The target is bacterial 6,7-dimethyl-8-ribityllumazine synthase.

Target sequence: MFAIVCSNFYPQISKNLLKGCIKVFEENNIEQKSWKVIEVPGAFEIPLACQKLAKTKKYKVIIALGCVIKGQTGHYEMVCKACVEGIMKIMLNFEIPIIFEVLMVNDILHAEERAQTRDWSKNKGYIGGKMALEIHNL

Starting binder sequence: NLKEQVKALRIAVEAFVKLGVEDKKKIKKQVKIFDKEYDKLYEEIRKEIREVKEKKEKGELSEEEAEEKENFLNDQYYILQRAKGLMEDNFQ

In silico complex, binder last:
Amino acid sequence: MFAIVCSNFYPQISKNLLKGCIKVFEENNIEQKSWKVIEVPGAFEIPLACQKLAKTKKYKVIIALGCVIKGQTGHYEMVCKACVEGIMKIMLNFEIPIIFEVLMVNDILHAEERAQTRDWSKNKGYIGGKMALEIHNL
Amino acid sequence: NLKEQVKALRIAVEAFVKLGVEDKKKIKKQVKIFDKEYDKLYEEIRKEIREVKEKKEKGELSEEEAEEKENFLNDQYYILQRAKGLMEDNFQ
Repeated sequence: MFAIVCSNFYPQISKNLLKGCIKVFEENNIEQKSWKVIEVPGAFEIPLACQKLAKTKKYKVIIALGCVIKGQTGHYEMVCKACVEGIMKIMLNFEIPIIFEVLMVNDILHAEERAQTRDWSKNKGYIGGKMALEIHNL
Repeated sequence: NLKEQVKALRIAVEAFVKLGVEDKKKIKKQVKIFDKEYDKLYEEIRKEIREVKEKKEKGELSEEEAEEKENFLNDQYYILQRAKGLMEDNFQ
């Protein structure tokens, strides 16, 4: 069973990443009952959501989707660091694979390219979904 | 200016959500107005980001000047995205 943790800080970007991930599951005949989506407000909340899911022992793979874009304040670096370090700690402590496709960019055009739905091979949610299937099948 | 227009859209969407309108025709009409303004501001933000990148490559902006302008535009994009998300959460 798969869990998808999706931050909603940039709703349009996150929706498109999620579409990419779901597209992979549909292409591979993965039934909707085999995966669950959990939404969180932002990337800072992703690690706790992943920990709660890992503690249930119901999921073989977790997929983290989100977007962090640099702004005028210095919060970008702290949010990115907290997210990456938190996910790494949870992955190692619970021995659960967490596919990391949280976009961390300084340019909205770059974020949109990586969440595009015109060419699925460039969508990081799609790439993350394929990685999740590969890891699940190991 | 861009900042005031983005802020005004966010405020207008929030105010409309708070009114609790249930008339589907009125909702559909107002959402179309919001979407048109959203599309205009979204394309303006994208255009300005491209202009910053071009000026940086031409040496017309320093690295620091370009970063400051990009950070400002990224913040406006965030506000615009939240307004769009609020519309989708309440009207779709």

All structures and outcomes here come from computational prediction, and none reflects a measured affinity.

## Mutant 1: R82Q

The replacement R82Q exchanges a positive side chain on the binder's third helix for a neutral amide. The starting design cannot be placed reliably on the target, so Arg82 has no assignable partner. The mutant is predicted to keep the affinity of the parent sequence. Its placement is just as uncertain, leaving no contacts to interpret, and the starting design is retained.

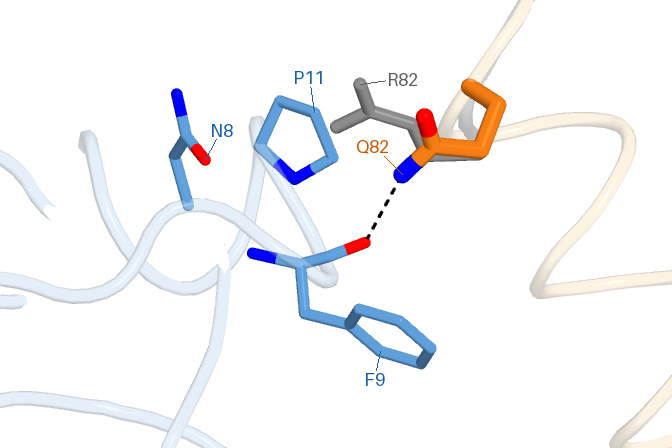
R82Q near the target's Asn8, Phe9 and Pro11, with the old side chain in gray, the new one in orange and target residues in blue. These views use one predicted model apiece and draw its polar contacts as dashes; only those that persist from model to model count as bonds in the text.

## Mutant 2: E70I

E70I puts a branched hydrocarbon in place of an acid on the third helix, where Glu70 likewise has no dependable contacts. The mutant is predicted to bind the target better and becomes the parent sequence. The binder now settles into a defined position, with Ile70 grazing the target's loop residues Asn106 and Asp107. Removing a negative charge beside Asp107 may relieve repulsion, while isoleucine offers some surface for packing.

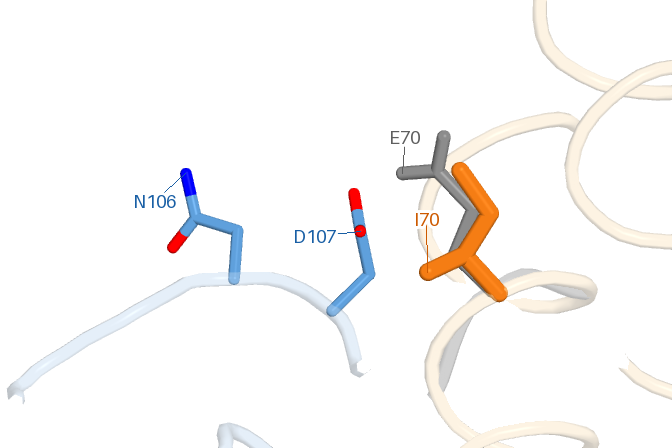
E70I beside the target's Asn106 and Asp107.

## Mutant 3: I49V

Ile49, on the binder's second helix, rests against the target's Asp107, Ile108 and Leu109, and I49V shortens it by one carbon. The modelled interaction gains strength over the parent sequence, so the replacement is carried forward.

Val49 still packs against Ile108 and Leu109. The binder's Ile70 takes up packing on the target's Asp107 as the binder's Asn74 gives it up. The binder's Tyr77 also gains contact with the target's Ile13 and a hydrogen bond to Glu112. The smaller side chain may let both helices seat more comfortably.

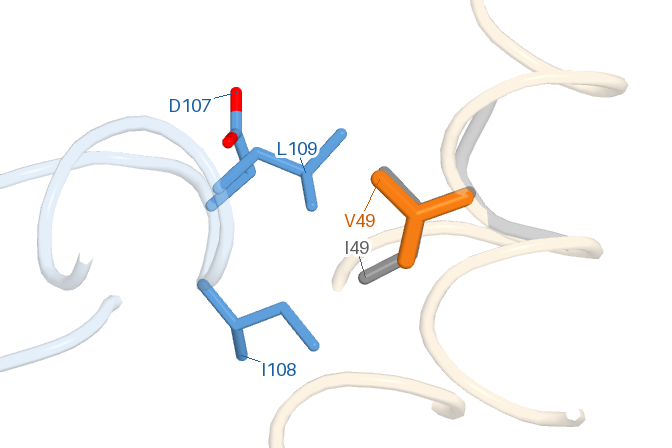
I49V with the target's Asp107, Ile108 and Leu109.

## Mutant 4: K53N

K53N places a shorter, neutral residue on the second helix, where Lys53 forms a salt bridge with the target's Asp107. Predicted binding is on par with that of the parent sequence, which stays in place. Asn53 hydrogen-bonds to the same aspartate, although the binder's Ile70 and Tyr77 lose their packing on the target's Asp107 and Ile13, respectively. A polar partner seems sufficient here, even without a charge.

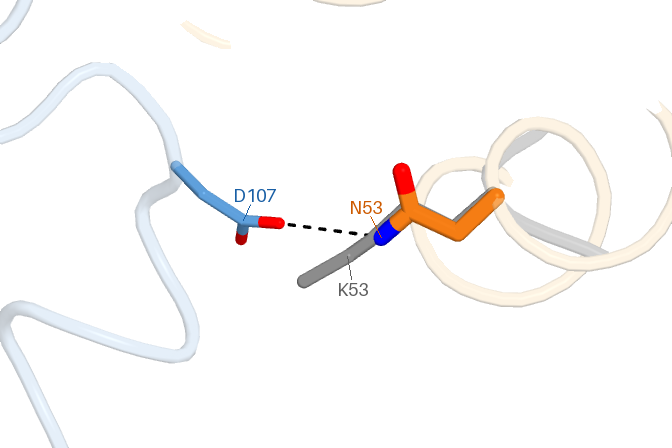
K53N next to the target's Asp107.

## Mutant 5: R82E

The binder's Arg82 now hydrogen-bonds to the backbone of the target's Asn8, and R82E reverses its charge. With this replacement, binding is expected to stay level with the parent sequence, and the mutant is set aside.

Glu82 finds no lasting partner. The binder's Lys53 gains packing on the target's Asp107, while the binder's Tyr42 and Tyr77 lose contacts with the target's Glu112, and Tyr77 also leaves Ile13. The arginine's hydrogen bond appears to be dispensable.

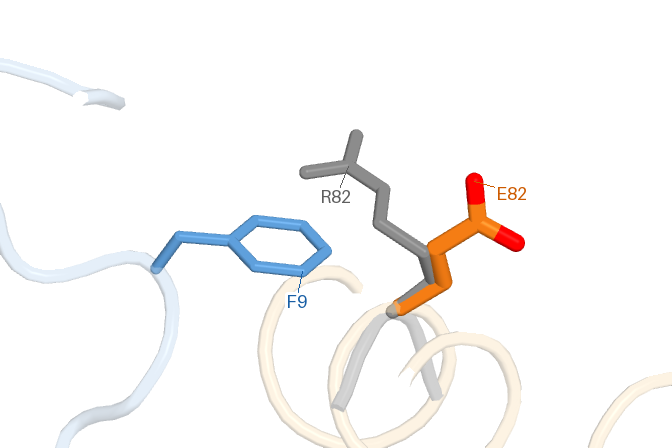
R82E near the target's Phe9, with the old binder laid onto the new pose.

## Mutant 6: R46Q

Arg46, on the second helix, lies against the target's Leu109 and forms a salt bridge with Glu112. R46Q shortens the side chain and removes its charge. The replacement is predicted to destabilize the complex severely and is discarded. The binder no longer has a reliable position on the target. Arginine probably anchors it by combining a long aliphatic stem for the leucine with a positive tip for the glutamate, though this mutant cannot separate the two roles.

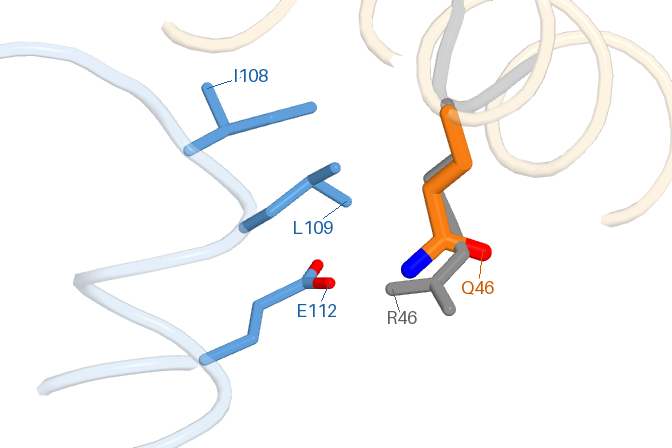
R46Q with the target's Ile108, Leu109 and Glu112, the mutant being laid onto the earlier design's pose.

## Mutant 7: R82Q

R82Q is now made in a binder carrying Ile70 and Val49, in which Arg82 reaches the backbone of the target's Asn8. The mutant is predicted to gain affinity for the target and becomes the parent sequence.

Gln82 hydrogen-bonds to the backbone of the target's Phe9 instead, and the binder's Tyr77 loses its packing on Ile13. An amide may suit this loop better than the longer arginine or than glutamate, which cannot donate a hydrogen bond when charged. The same replacement makes no evident difference in the starting design, suggesting that it helps only once the binder is seated.

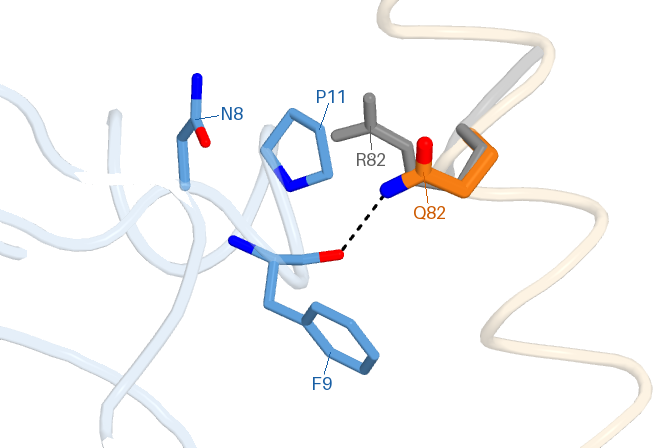
R82Q beside the target's Asn8, Phe9 and Pro11.

## Mutant 8: Y78A

Y78A removes an aromatic ring from the third helix, where Tyr78 packs against the target's Phe9 and Tyr10. In the prediction, this mutant binds the target better, and Ala78 is carried forward.

The alanine still touches Tyr10. The binder's Gln82 and Arg46 gain packing on the target's Phe9 and Glu112, respectively, while the binder's Tyr77 loses its hydrogen bond to Glu112. The ring may have crowded the target's aromatic loop, and alanine's preference for helices could also help.

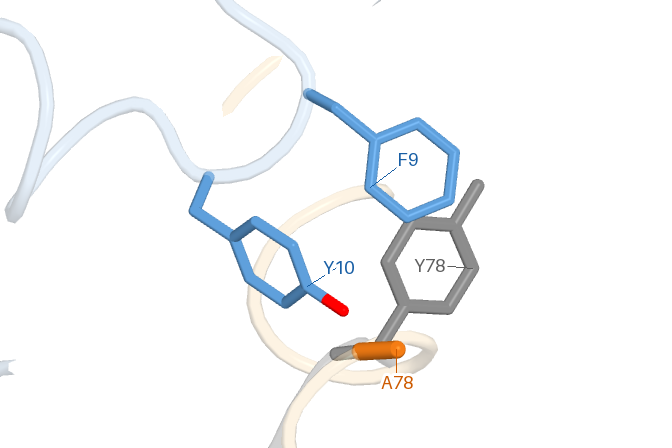
Y78A facing the target's Phe9 and Tyr10.

## Mutant 9: D89R

D89R reverses a charge near the end of the third helix, where Asp89 has no persistent contact with the target. The computed interaction keeps the strength of the parent sequence, and Asp89 is retained. Arg89 finds no partner either, so the position probably lies outside the interface.

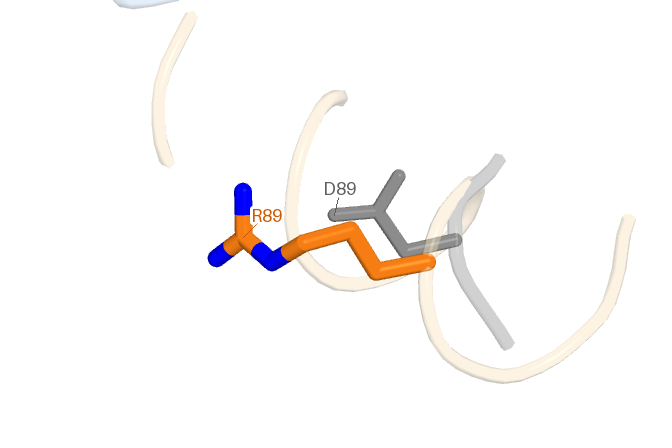
D89R, with no target residue close enough to be drawn.

## Mutant 10: E88D

The neighbouring binder residue, Glu88, forms a salt bridge with the target's Lys15, and E88D shortens it while preserving the charge. Predicted binding matches that of the parent sequence, so the replacement is not adopted. Asp88 makes the same salt bridge, presumably because the flexible lysine can accommodate either length.

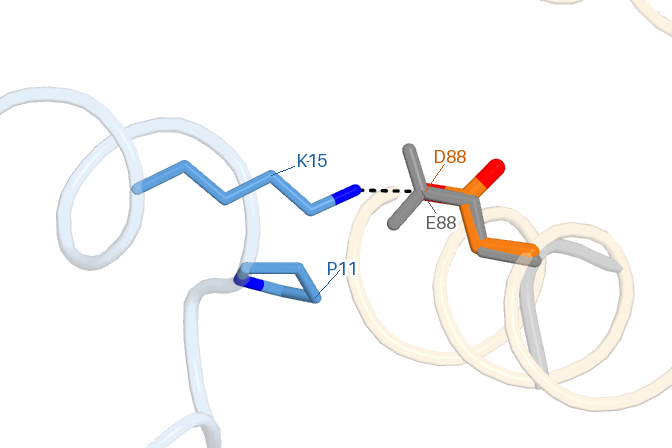
E88D near the target's Pro11 and Lys15.

## Mutant 11: V49F

V49F introduces a large aromatic side chain where the binder's Val49, in the current model, packs against the target's Asp107, Ile108 and Leu109. Binding is expected to decrease sharply relative to the parent sequence, and Val49 stays.

Phe49 touches the same residues, but nearby contacts suffer. The binder's Arg46 and Ile70 lose packing on the target's Glu112 and Asp107, respectively, and the binder's Lys53 loses a hydrogen bond to the target's His110. New contacts between the binder's Tyr77 and Glu112 do not compensate. Together with valine's advantage over isoleucine, this suggests a site with little spare room.

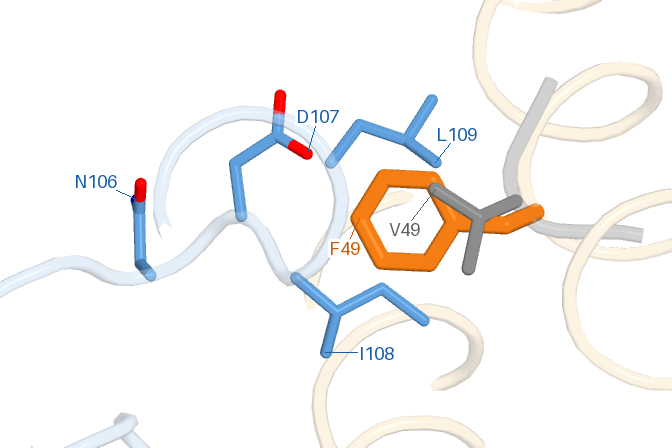
V49F against the target's Asn106, Asp107, Ile108 and Leu109.

## Mutant 12: E88M

E88M puts a flexible nonpolar side chain in place of the binder glutamate that pairs with the target's Lys15. The replacement is predicted to leave the stability of the complex essentially unchanged and is not kept. Met88 packs against the target's Pro11 instead. Either that packing offsets the lost salt bridge, or neither contact contributes much at this edge of the interface.

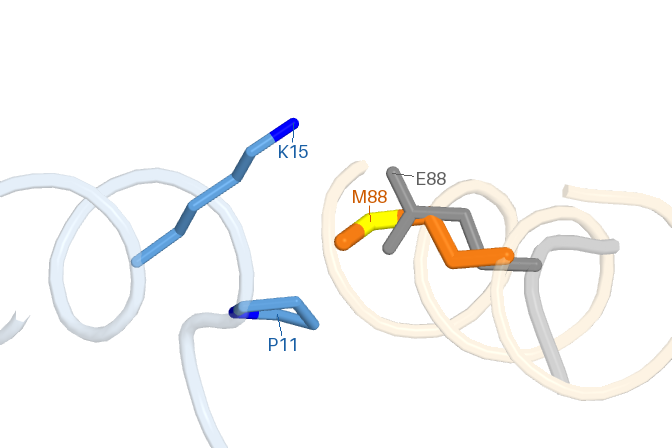
E88M with the target's Pro11 and Lys15.

## Mutant 13: E67D

Glu67, early in the binder's third helix, forms a salt bridge with the target's Lys70, and E67D shortens its reach. The mutant is expected to keep the affinity of the parent sequence, which is retained. Asp67 has no consistent contact with the target, so this salt bridge seems to add little.

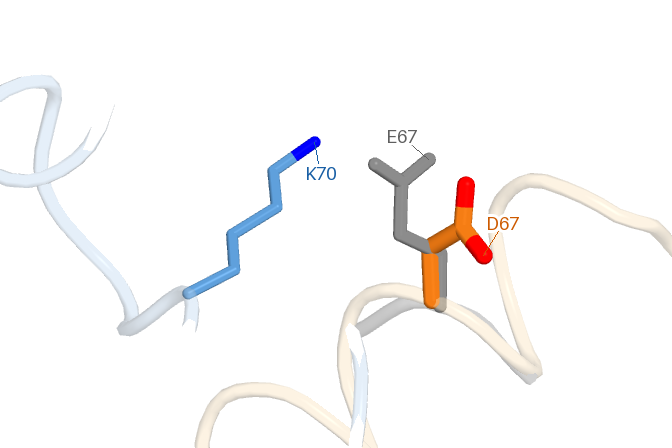
E67D near the target's Lys70.

## Mutant 14: Y42H

Tyr42, on the binder's second helix, hydrogen-bonds to the target's Glu112, and Y42H substitutes a smaller polar ring. The mutant is predicted to bind the target better and becomes the parent sequence.

His42 preserves the hydrogen bond. The binder's Tyr77 now packs against the target's Ile13 and Glu112 and hydrogen-bonds to the latter. In exchange, the binder loses Arg46's packing on Glu112, Lys53's hydrogen bond to His110 and Gln82's packing on Phe9. Histidine may leave more room for Tyr77 while still satisfying the glutamate.

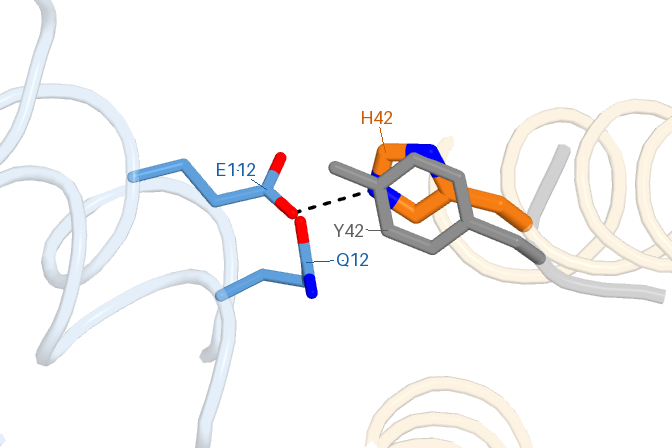
Y42H beside the target's Gln12 and Glu112.

## Mutant 15: N71Y

N71Y enlarges a third-helix residue that packs against the target's Gly71 and Gln72 and hydrogen-bonds to the Gly71 backbone. The modelled interaction is about as strong as that of the parent sequence, so Asn71 remains.

Tyr71 extends the packing to the target's Lys70 but gives up the hydrogen bond. The binder also loses Glu67's salt bridge to Lys70, Asn74's hydrogen bond to the Ile108 backbone and Asp75's packing on Gln72. The added surface plausibly balances these losses.

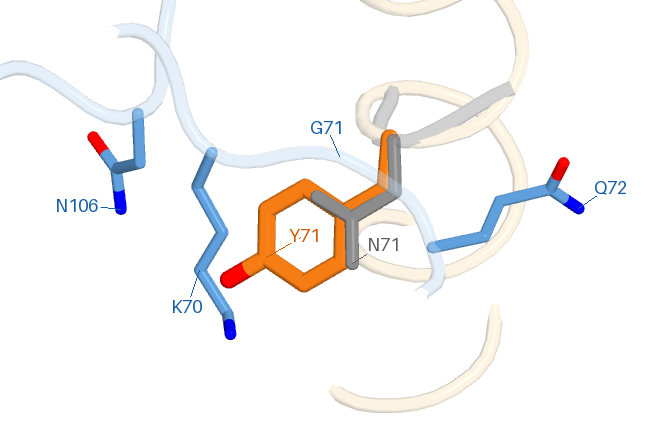
N71Y with the target's Lys70, Gly71, Gln72 and Asn106.

## Mutant 16: I70A

The binder's Ile70 packs against the target's Asp107, and I70A trims it to a methyl group. Predicted binding is worse than that of the parent sequence, and the isoleucine is kept.

Ala70 only brushes the target's Lys70. The binder's Glu67, Asn71 and Phe72 lose contacts with the target loop from Lys70 to Gln72, while its Ala78, Gln81 and Gln82 gain contacts with the target's Phe9, Ile13 and Pro11, respectively. This pattern suggests that the third helix tips slightly without the isoleucine's support. Its bulk therefore seems to matter, beyond simply removing the original glutamate's charge.

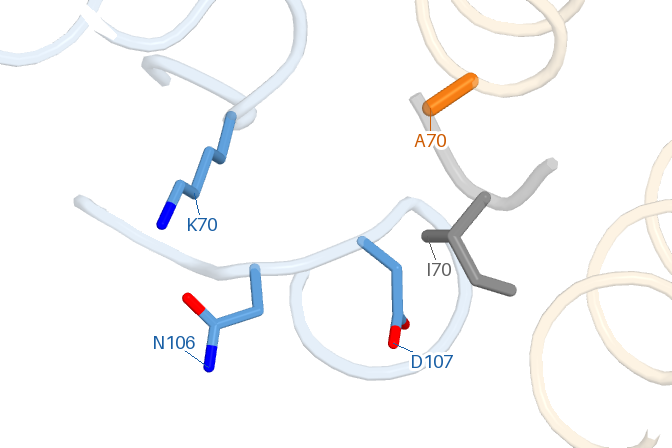
I70A near the target's Lys70, Asn106 and Asp107.

## Mutant 17: R50Y

R50Y places an aromatic ring on the second helix, where Arg50 makes only glancing contact with the target's Leu109. Binding is expected to stay level with the parent sequence, and the replacement is not adopted. Tyr50 does pack against Leu109, and the contacts do not explain why this brings no gain.

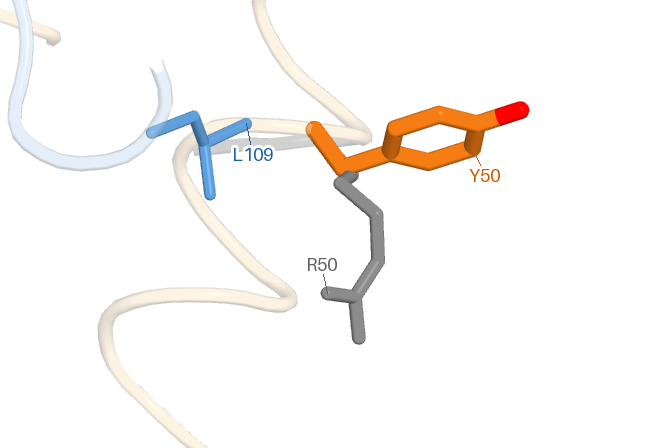
R50Y beside the target's Leu109.

## The resulting design

The best design overall is mutant 14, which carries Y42H, I49V, E70I, Y78A and R82Q. It is predicted to bind far better than the starting design, and its interface is modelled with confidence.

Final binder sequence: NLKEQVKALRIAVEAFVKLGVEDKKKIKKQVKIFDKEYDKLHEEIRKEVREVKEKKEKGELSEEEAEEKINFLNDQYAILQQAKGLMEDNFQ

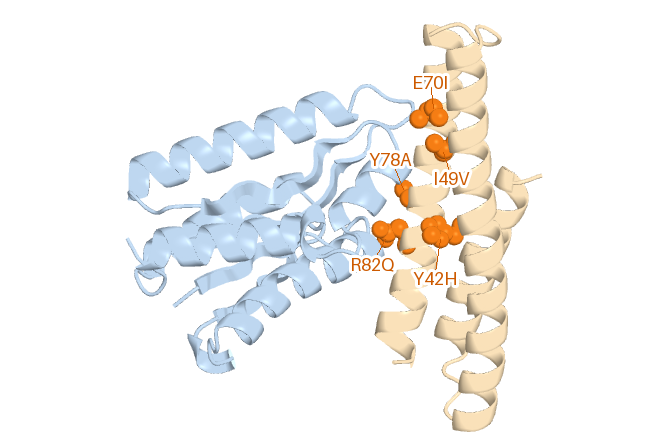
The whole final complex, with the target in pale blue, the binder in pale orange and the side chains that differ from the start as orange spheres.

## What the target wants

The predictions favor a close fit to the target's stretch from Asp107 to Glu112. On the binder, that means a long, positive arginine at 46 for Leu109 and Glu112, a compact valine at 49, and a substantial nonpolar residue such as isoleucine at 70. At 42, histidine is preferred to tyrosine as a hydrogen-bond partner for Glu112. Facing the target's Phe9 and Tyr10, the models favor a small residue at binder position 78 and a neutral amide at 82.

Several binder residues are never varied, so their importance is inferred only from their contacts. Asn74 hydrogen-bonds to the target backbone at Lys70, Asn106 and Ile108, and Tyr77 packs among the target's Tyr10, Ile13, Ile69, Ile108 and Glu112. Phe72 and Asp75 engage the target's Gln72, while Gln81 and Lys84 meet its Gln12.

Binder positions 50, 53, 67, 71, 88 and 89 tolerate the replacements tried, with no predicted gain. The predictions argue most strongly against glutamine at 46 and a bulky ring at 49, and they also disfavor alanine or glutamate at 70.